Mutating a nanobody against a response regulatory domain

The target is a response regulatory domain-containing protein from Acidobacteriota.

Target sequence: MPPRKTSRSPRPLILVIDENEQNRVMLRFYLTKEYYDVVEALTSQEAFQKAMEMPPDLVMIDLNNPHLSGVLTAQRLRSIQGMSHVPIIAYAGPDSQACRDAVLASGCDAYVIKPVNPSVMMNVIKSQLHRRSTGVLPSSDVTQLIFAAK

Starting nanobody, numbered sequentially along the chain: QVQLQESGGGLVQAGGSLRLSCAASGRTLSEYDMGWFRKAPGKEREFVAAIHSDRDRAYYADSVKGRFAFSRDNAKNTVYLQMNSLKPEDTAVYYCVALDDDPEEGSGFFSFGYWGQGTQVTVSS

Computed backbone of the complex, before any changes:
Amino acid sequence: MPPRKTSRSPRPLILVIDENEQNRVMLRFYLTKEYYDVVEALTSQEAFQKAMEMPPDLVMIDLNNPHLSGVLTAQRLRSIQGMSHVPIIAYAGPDSQACRDAVLASGCDAYVIKPVNPSVMMNVIKSQLHRRSTGVLPSSDVTQLIFAAK
Amino acid sequence: QVQLQESGGGLVQAGGSLRLSCAASGRTLSEYDMGWFRKAPGKEREFVAAIHSDRDRAYYADSVKGRFAFSRDNAKNTVYLQMNSLKPEDTAVYYCVALDDDPEEGSGFFSFGYWGQGTQVTVSS
């Protein structure tokens, strides 16, 4: 049985991979306001274990950690049955050319540079979840790079 | 636009308590998610607590959980931060924030809306 391992709540499940407590608490605050369920992981290995137990509908990864970890994390997560097309949003900051190069090199589906307006971030998440739930994806060359105003 | 005024800061001995208030003018606080942030000298602003506009659920930084309580009084257009079991590490300027998409400078991950002027809390050992 390939697609999903378990039956879940109708709420989308978001996996947040970030070792920074301030980032995780703020993300949880806004995600729960949108009635998403949230699972947190501090490391790539913890993220993989939690995703095996309950596959998320979307993944968010903090790339302020080493760049290579983000790429390998995304590849490993997508190897899980039912997760080959899971949307992955990368975020990093503060804004710099090096930061922009790192997020673009990560190979994720969407990219956000900190700081970002909460509504912009929630719209990126909604857009990515909509693409997955319809099963109809736009052109495979669609990559989103979001910058915070000022 | 909303204008925020914090009060209730001061000097307190470790183990003591303070209650911060944040009163609003210009708009109704029930329209906003509300937050408390703090800034100590030489440190970046730090999230302390937040409360949703549409329910009475508050969220706290790990360093203050169980010691601080965030509450809202919509009739008085005011939010409060009850701070108990204060530690020297809690010494900071505390800011009330109406969380919004306005391009005011945010703390950490998100940019945020309207900030108060801040109130000093000093905890001596």

All structures and outcomes here are computed predictions, and none has been checked by experiment.

Q: In the binder's CDR2, His52 rests against target Phe29 and Lys33 and hydrogen-bonds to the Phe29 backbone. What does isoleucine in place of His52 do?

A: The variant is predicted to bind worse, so the starting design remains the parent, the design to beat. No reliable pose emerges, but isoleucine's side chain cannot supply that hydrogen bond, which may explain the loss.

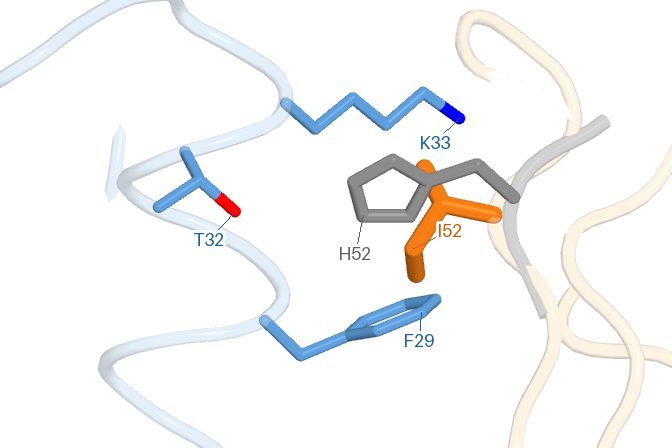
Isoleucine (orange) in place of His52 (gray), overlaid on the parent's pose, with target Phe29, Thr32 and Lys33 (blue). The close-ups each come from a single predicted structure, whose polar contacts are dashed; a bond that most other predictions lack is treated as absent in the text.

Q: In CDR3, Pro103 has no steady contact, while Phe110 lies among target Met26, Leu27, Tyr30, Val116, Asn117, Pro118 and Met121. What about leucine in place of Pro103 with tryptophan in place of Phe110?

A: The modelled interaction gets stronger, and this variant becomes the parent. Trp110 covers target Met26, Leu27, Val116, Pro118 and Met121, and Leu103 grazes target Asn117. The larger ring may suit this hydrophobic patch, though either mutation could be responsible.

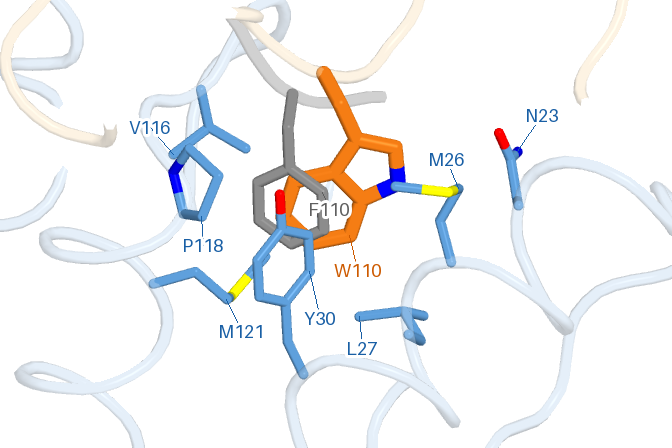
Tryptophan in place of Phe110, with target Asn23, Met26, Leu27, Tyr30, Val116, Pro118 and Met121.

Q: Binder Arg55, in CDR2, hydrogen-bonds to the backbone of target Thr32 and Lys33 and leans on Tyr35. How does isoleucine in place of Arg55 fare?

A: The calculation disfavors it. Ile55 finds no lasting contact, probably because a short, nonpolar side chain lacks arginine's reach and hydrogen-bond donors.

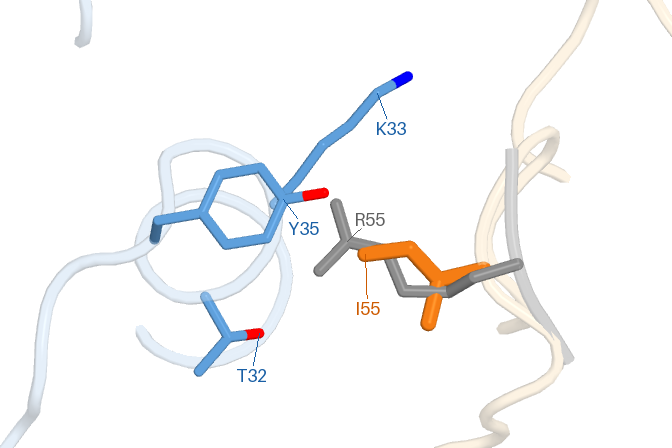
Isoleucine in place of Arg55, with target Thr32, Lys33 and Tyr35.

Q: Ile51 in CDR2 brushes target Phe29, and Ser111 in CDR3 shares a backbone hydrogen bond with target Val116. What follows from valine in place of Ile51 and arginine in place of Ser111?

A: The pair is predicted to destabilize the complex. Val51 still brushes target Phe29, but Arg111 has no steady partner, and binder Arg55 loses its hold on the target's Lys33 backbone and Tyr35. Arginine's bulk may displace the loop, although its effect is not isolated.

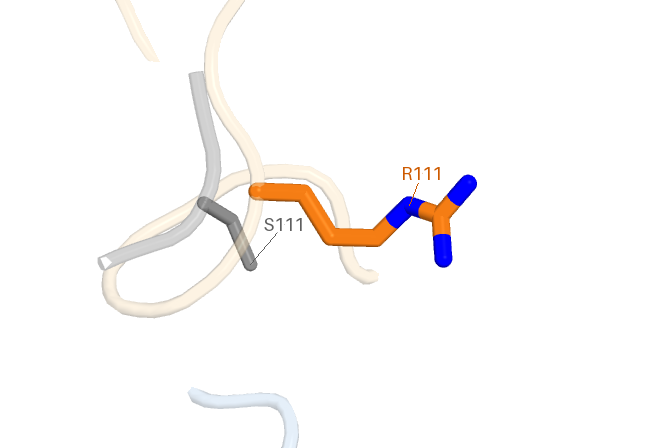
Arginine in place of Ser111, with the parent overlaid on the new pose and no target residue close enough to show.

Q: Binder Trp110 sits on the target's hydrophobic patch around Leu27 and Met121. What happens with valine in place of Trp110?

A: The modelled interaction gets weaker. Val110 only skims target Met26, which suggests that it is too small to fill the space an aromatic ring occupies.

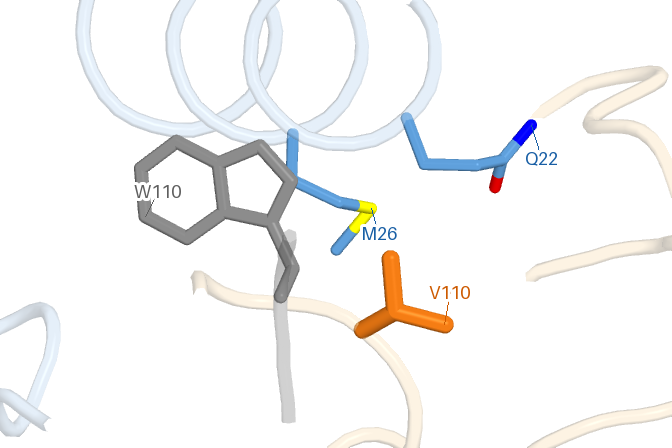
Valine in place of Trp110, with the parent overlaid on the new pose, beside target Gln22 and Met26.

Q: Asp54 in CDR2 has no steady contact, and Phe112 in CDR3 rests on target Met26. What comes of leucine in place of both Asp54 and Phe112?

A: This variant is predicted to bind far worse. It has no dependable pose, so contacts cannot explain the loss or assign it to either mutation.

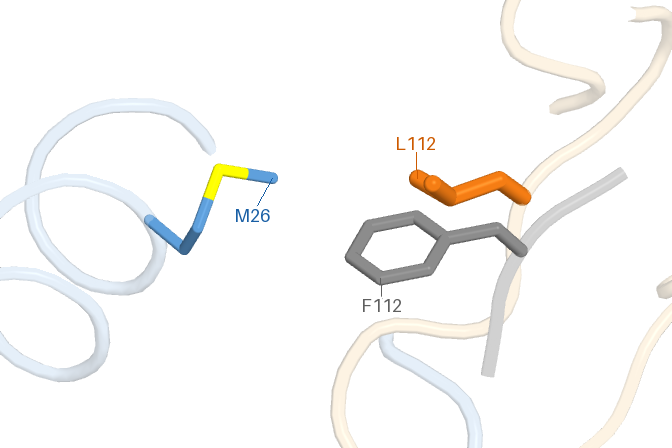
Leucine in place of Phe112, with target Met26.

Q: In CDR3, Asp102 grazes target Asn117. Binder Phe109 meets target Asn23, Leu27, Tyr91, Lys114, Val116 and Met121, and its backbone bonds to that of Val116. What about glutamate in place of Asp102 with leucine in place of Phe109?

A: The pair is predicted to be harmless but no improvement, so the parent stays. Glu102 still grazes target Asn117, and Leu109 keeps the backbone bond and every neighbor except Met121. An aromatic ring seems dispensable here.

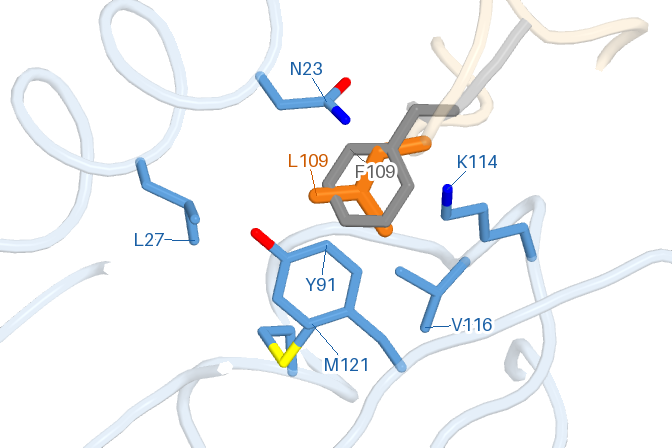
Leucine in place of Phe109, with target Asn23, Leu27, Tyr91, Lys114, Val116 and Met121.

Q: Tyr59 in CDR2 lies against target Arg28, Phe29 and Thr32, hydrogen-bonding to the last. Asp101 in CDR3 touches target Ser119 and has a backbone hydrogen bond with Asn117. How do aspartate in place of Tyr59 and asparagine in place of Asp101 fare?

A: They are strongly disfavored by the calculation, and no pose can be trusted. Trading tyrosine's broad ring for a small charged group plausibly costs packing, but the mutation at 101 may also matter.

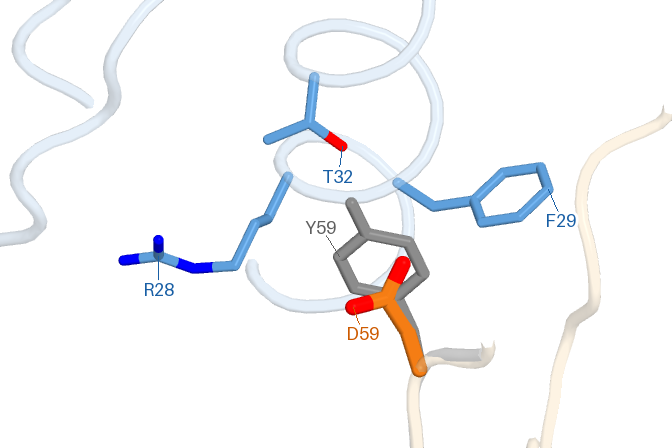
Aspartate in place of Tyr59, overlaid on the parent's pose, with target Arg28, Phe29 and Thr32.

Q: Binder Ile51 just reaches target Phe29, and binder Asp101 meets target Asn117 and Ser119. What do tyrosine in place of Ile51 and glutamate in place of Asp101 do?

A: Together they are predicted to be very harmful. The pose is uncertain, leaving the cause open, though either larger side chain might distort its loop.

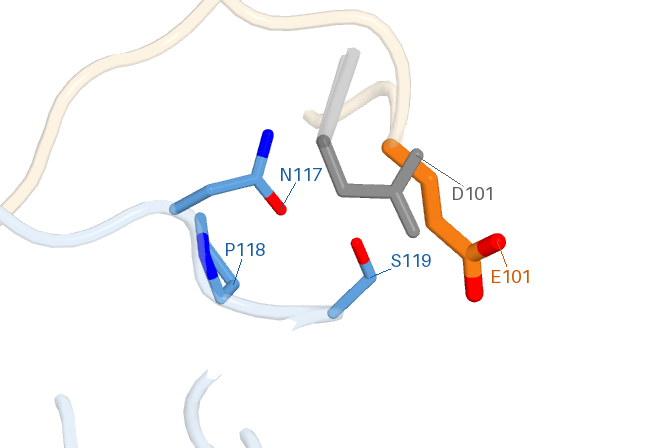
Glutamate in place of Asp101, with target Asn117, Pro118 and Ser119.

Q: Gly113, late in CDR3, makes no steady contact with the target. What does leucine in place of Gly113 do?

A: It is predicted to stabilize the complex and is carried forward. Leu113 lies on target Gln22, Val25, Met26 and Phe29, probably burying an otherwise poorly covered helix face. The binder also shifts. Its framework residues Phe37, Glu44 and Arg45 reach target Val25, Leu42 and Glu21 respectively, while its Phe47 leaves target Gln22, Val25 and Met26.

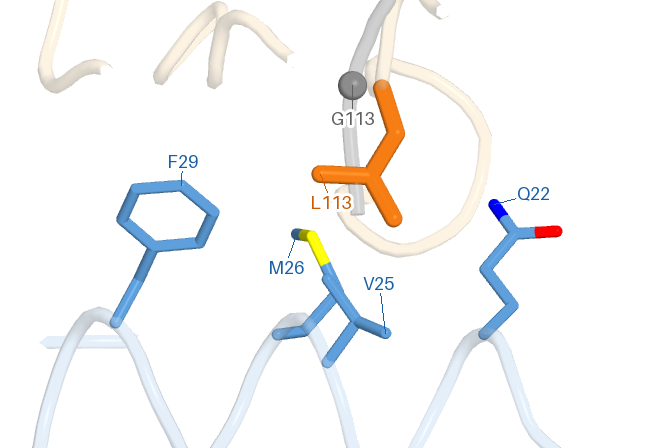
Leucine in place of Gly113, with the parent overlaid on the new pose, beside target Gln22, Val25, Met26 and Phe29.

Q: Binder Trp110 now contacts target Gln22, Asn23, Met26, Leu27, Lys114 and Met121, with a backbone hydrogen bond to Gln22, which binder Ser111 grazes. What about phenylalanine in place of Trp110 and glycine in place of Ser111?

A: The calculation favors this variant, making it the parent. Phe110 meets target Met26, Leu27, Tyr30, Val116 and Met121 and makes a backbone hydrogen bond with Tyr30. Gly111 skims target Gln22, Met26 and Tyr30. Glycine may let the loop seat the ring better, but the two effects cannot be separated.

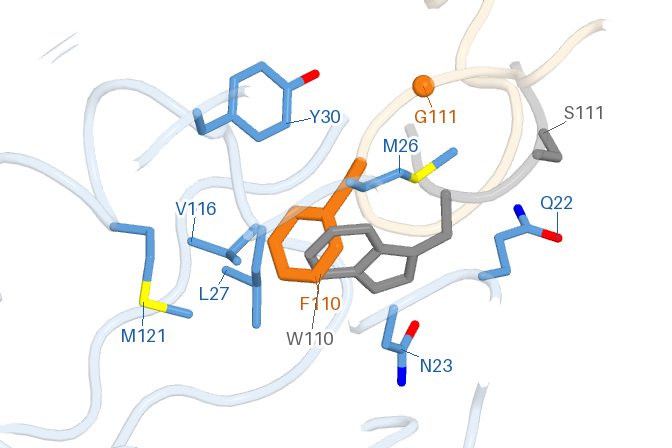
Phenylalanine in place of Trp110 and glycine in place of Ser111, with target Gln22, Asn23, Met26, Leu27, Tyr30, Val116 and Met121.

Q: Glu31 in CDR1 has no steady partner, and binder Phe112 now only brushes target Met26. What follows from aspartate in place of Glu31 and lysine in place of Phe112?

A: The modelled interaction is about unchanged, and the parent is kept. Asp31 stays off the target and Lys112 brushes the same methionine, so both positions appear peripheral in this pose.

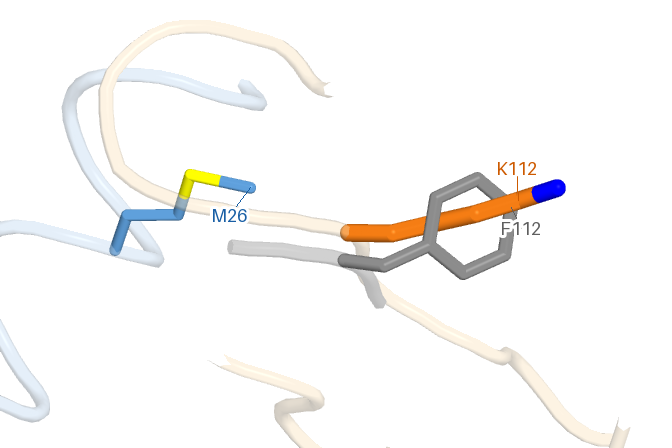
Lysine in place of Phe112, with target Met26.

Q: Arg57 in CDR2 leans on target Tyr35, and binder Gly111 skims target Gln22, Met26 and Tyr30. What happens with isoleucine in place of Arg57 and serine in place of Gly111?

A: Binding is predicted to be far worse. Ile57 loses the tyrosine, Ser111 just reaches target Val116 and Pro118, and binder Phe110 loses its backbone bond with target Tyr30. Removing the arginine, crowding the CDR3 loop or both could account for this.

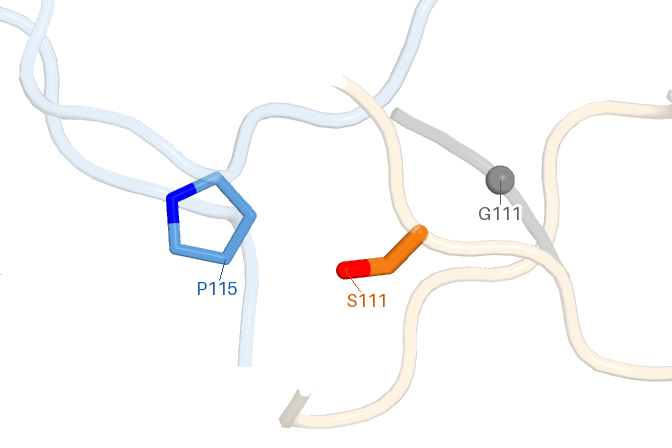
Serine in place of Gly111, with the parent overlaid on the new pose, beside target Pro115.

Q: Binder Leu113 rests on target Gln22, Val25 and Met26. How does glycine in place of Leu113 fare in this parent?

A: The modelled interaction gets much weaker. Gly113 has no steady contact and the binder moves. Its Asp101 regains a backbone bond with target Asn117, but its Arg45 loses a salt bridge to target Glu21, and its His52 loses hydrogen bonds to target Thr32 and Lys33. The leucine therefore seems to anchor the whole pose.

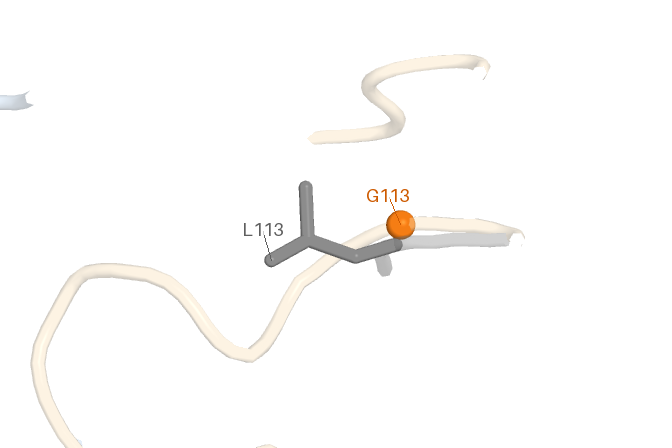
Glycine in place of Leu113, with the parent overlaid on the new pose and no target residue close enough to show.

Q: Binder Leu103 lightly touches target Asn117 and Lys150, as binder Gly111 does target Gln22, Met26 and Tyr30. What about glutamine in place of Leu103 with leucine in place of Gly111?

A: The pair is predicted to destabilize the complex greatly. Gln103 has no lasting contact, Leu111 only grazes target Met26 and Val116, and binder Phe110 again loses its bond with target Tyr30. This fits a loop with little room at 111, although glutamine may share the blame.

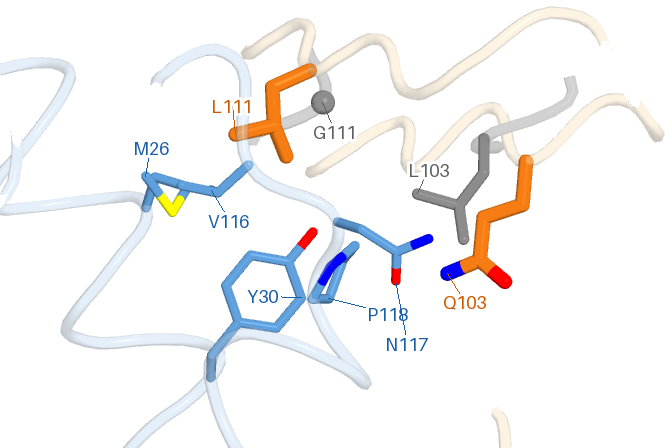
Leucine in place of Gly111 and glutamine in place of Leu103, with target Met26, Tyr30, Val116, Asn117 and Pro118.

Q: Binder Asp101 now lies against target Tyr30, and binder Phe109 against target Tyr91, Lys114 and Val116. What comes of leucine in place of both Asp101 and Phe109?

A: The variant is predicted to bind better, and both mutations are kept. Leu101 meets target Tyr30 and Pro118. Leu109 contacts target Asn23, Leu27, Tyr91 and Lys114, with backbone hydrogen bonds to Asn23 and Val116. Elsewhere, binder Asp33 trades a salt bridge with target Lys33 for a hydrogen bond to Tyr30. Leucine may suit the tyrosine and proline rings better than aspartate does, but neither mutation is tested alone.

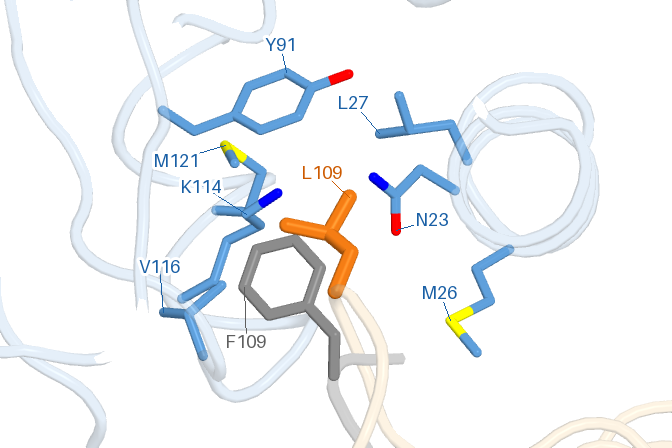
Leucine in place of Phe109, with target Asn23, Met26, Leu27, Tyr91, Lys114, Val116 and Met121.

This last variant is the best overall, with a confidently modelled interface, and is predicted to bind far better than the start. It differs only in CDR3, with leucine in place of Asp101, Pro103, Phe109 and Gly113, and glycine in place of Ser111.

Final sequence: QVQLQESGGGLVQAGGSLRLSCAASGRTLSEYDMGWFRKAPGKEREFVAAIHSDRDRAYYADSVKGRFAFSRDNAKNTVYLQMNSLKPEDTAVYYCVALDLDLEEGSGLFGFLYWGQGTQVTVSS

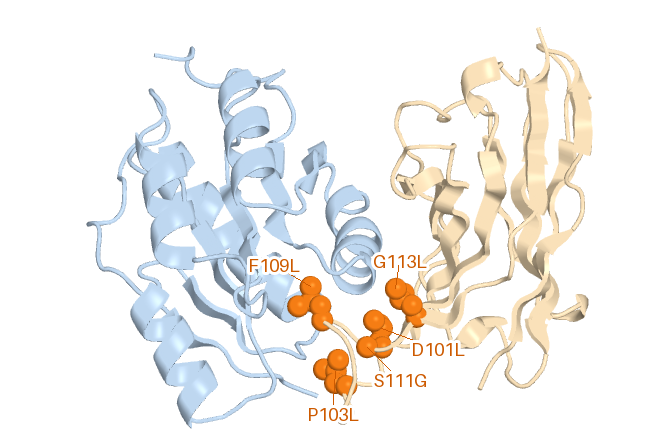
The final complex, with the target pale blue, the binder pale orange and the side chains that differ from the start as orange spheres.

Against this target, the predictions favor a hydrophobic CDR3 covering the target's helix from Gln22 to Tyr30 and its stretch from Lys114 to Met121. Single mutations give the clearest support to leucine at binder position 113, over target Val25 and Met26, and an aromatic ring at 110, near target Leu27 and Met121. Paired mutations support glycine at 111 and leucine at 101, 103 and 109, with the backbone of 109 bonded to target Val116.

Around this core, the predictions favor polar binder side chains: His52 for the backbone of target Phe29 and, at least in the earlier pose, Arg55. They disfavor isoleucine at either position, valine at 110 and glycine at 113. Side chains at 111, tyrosine at 51 and the loss of Arg57 or Tyr59 also look worth avoiding, though that evidence comes only from paired mutations.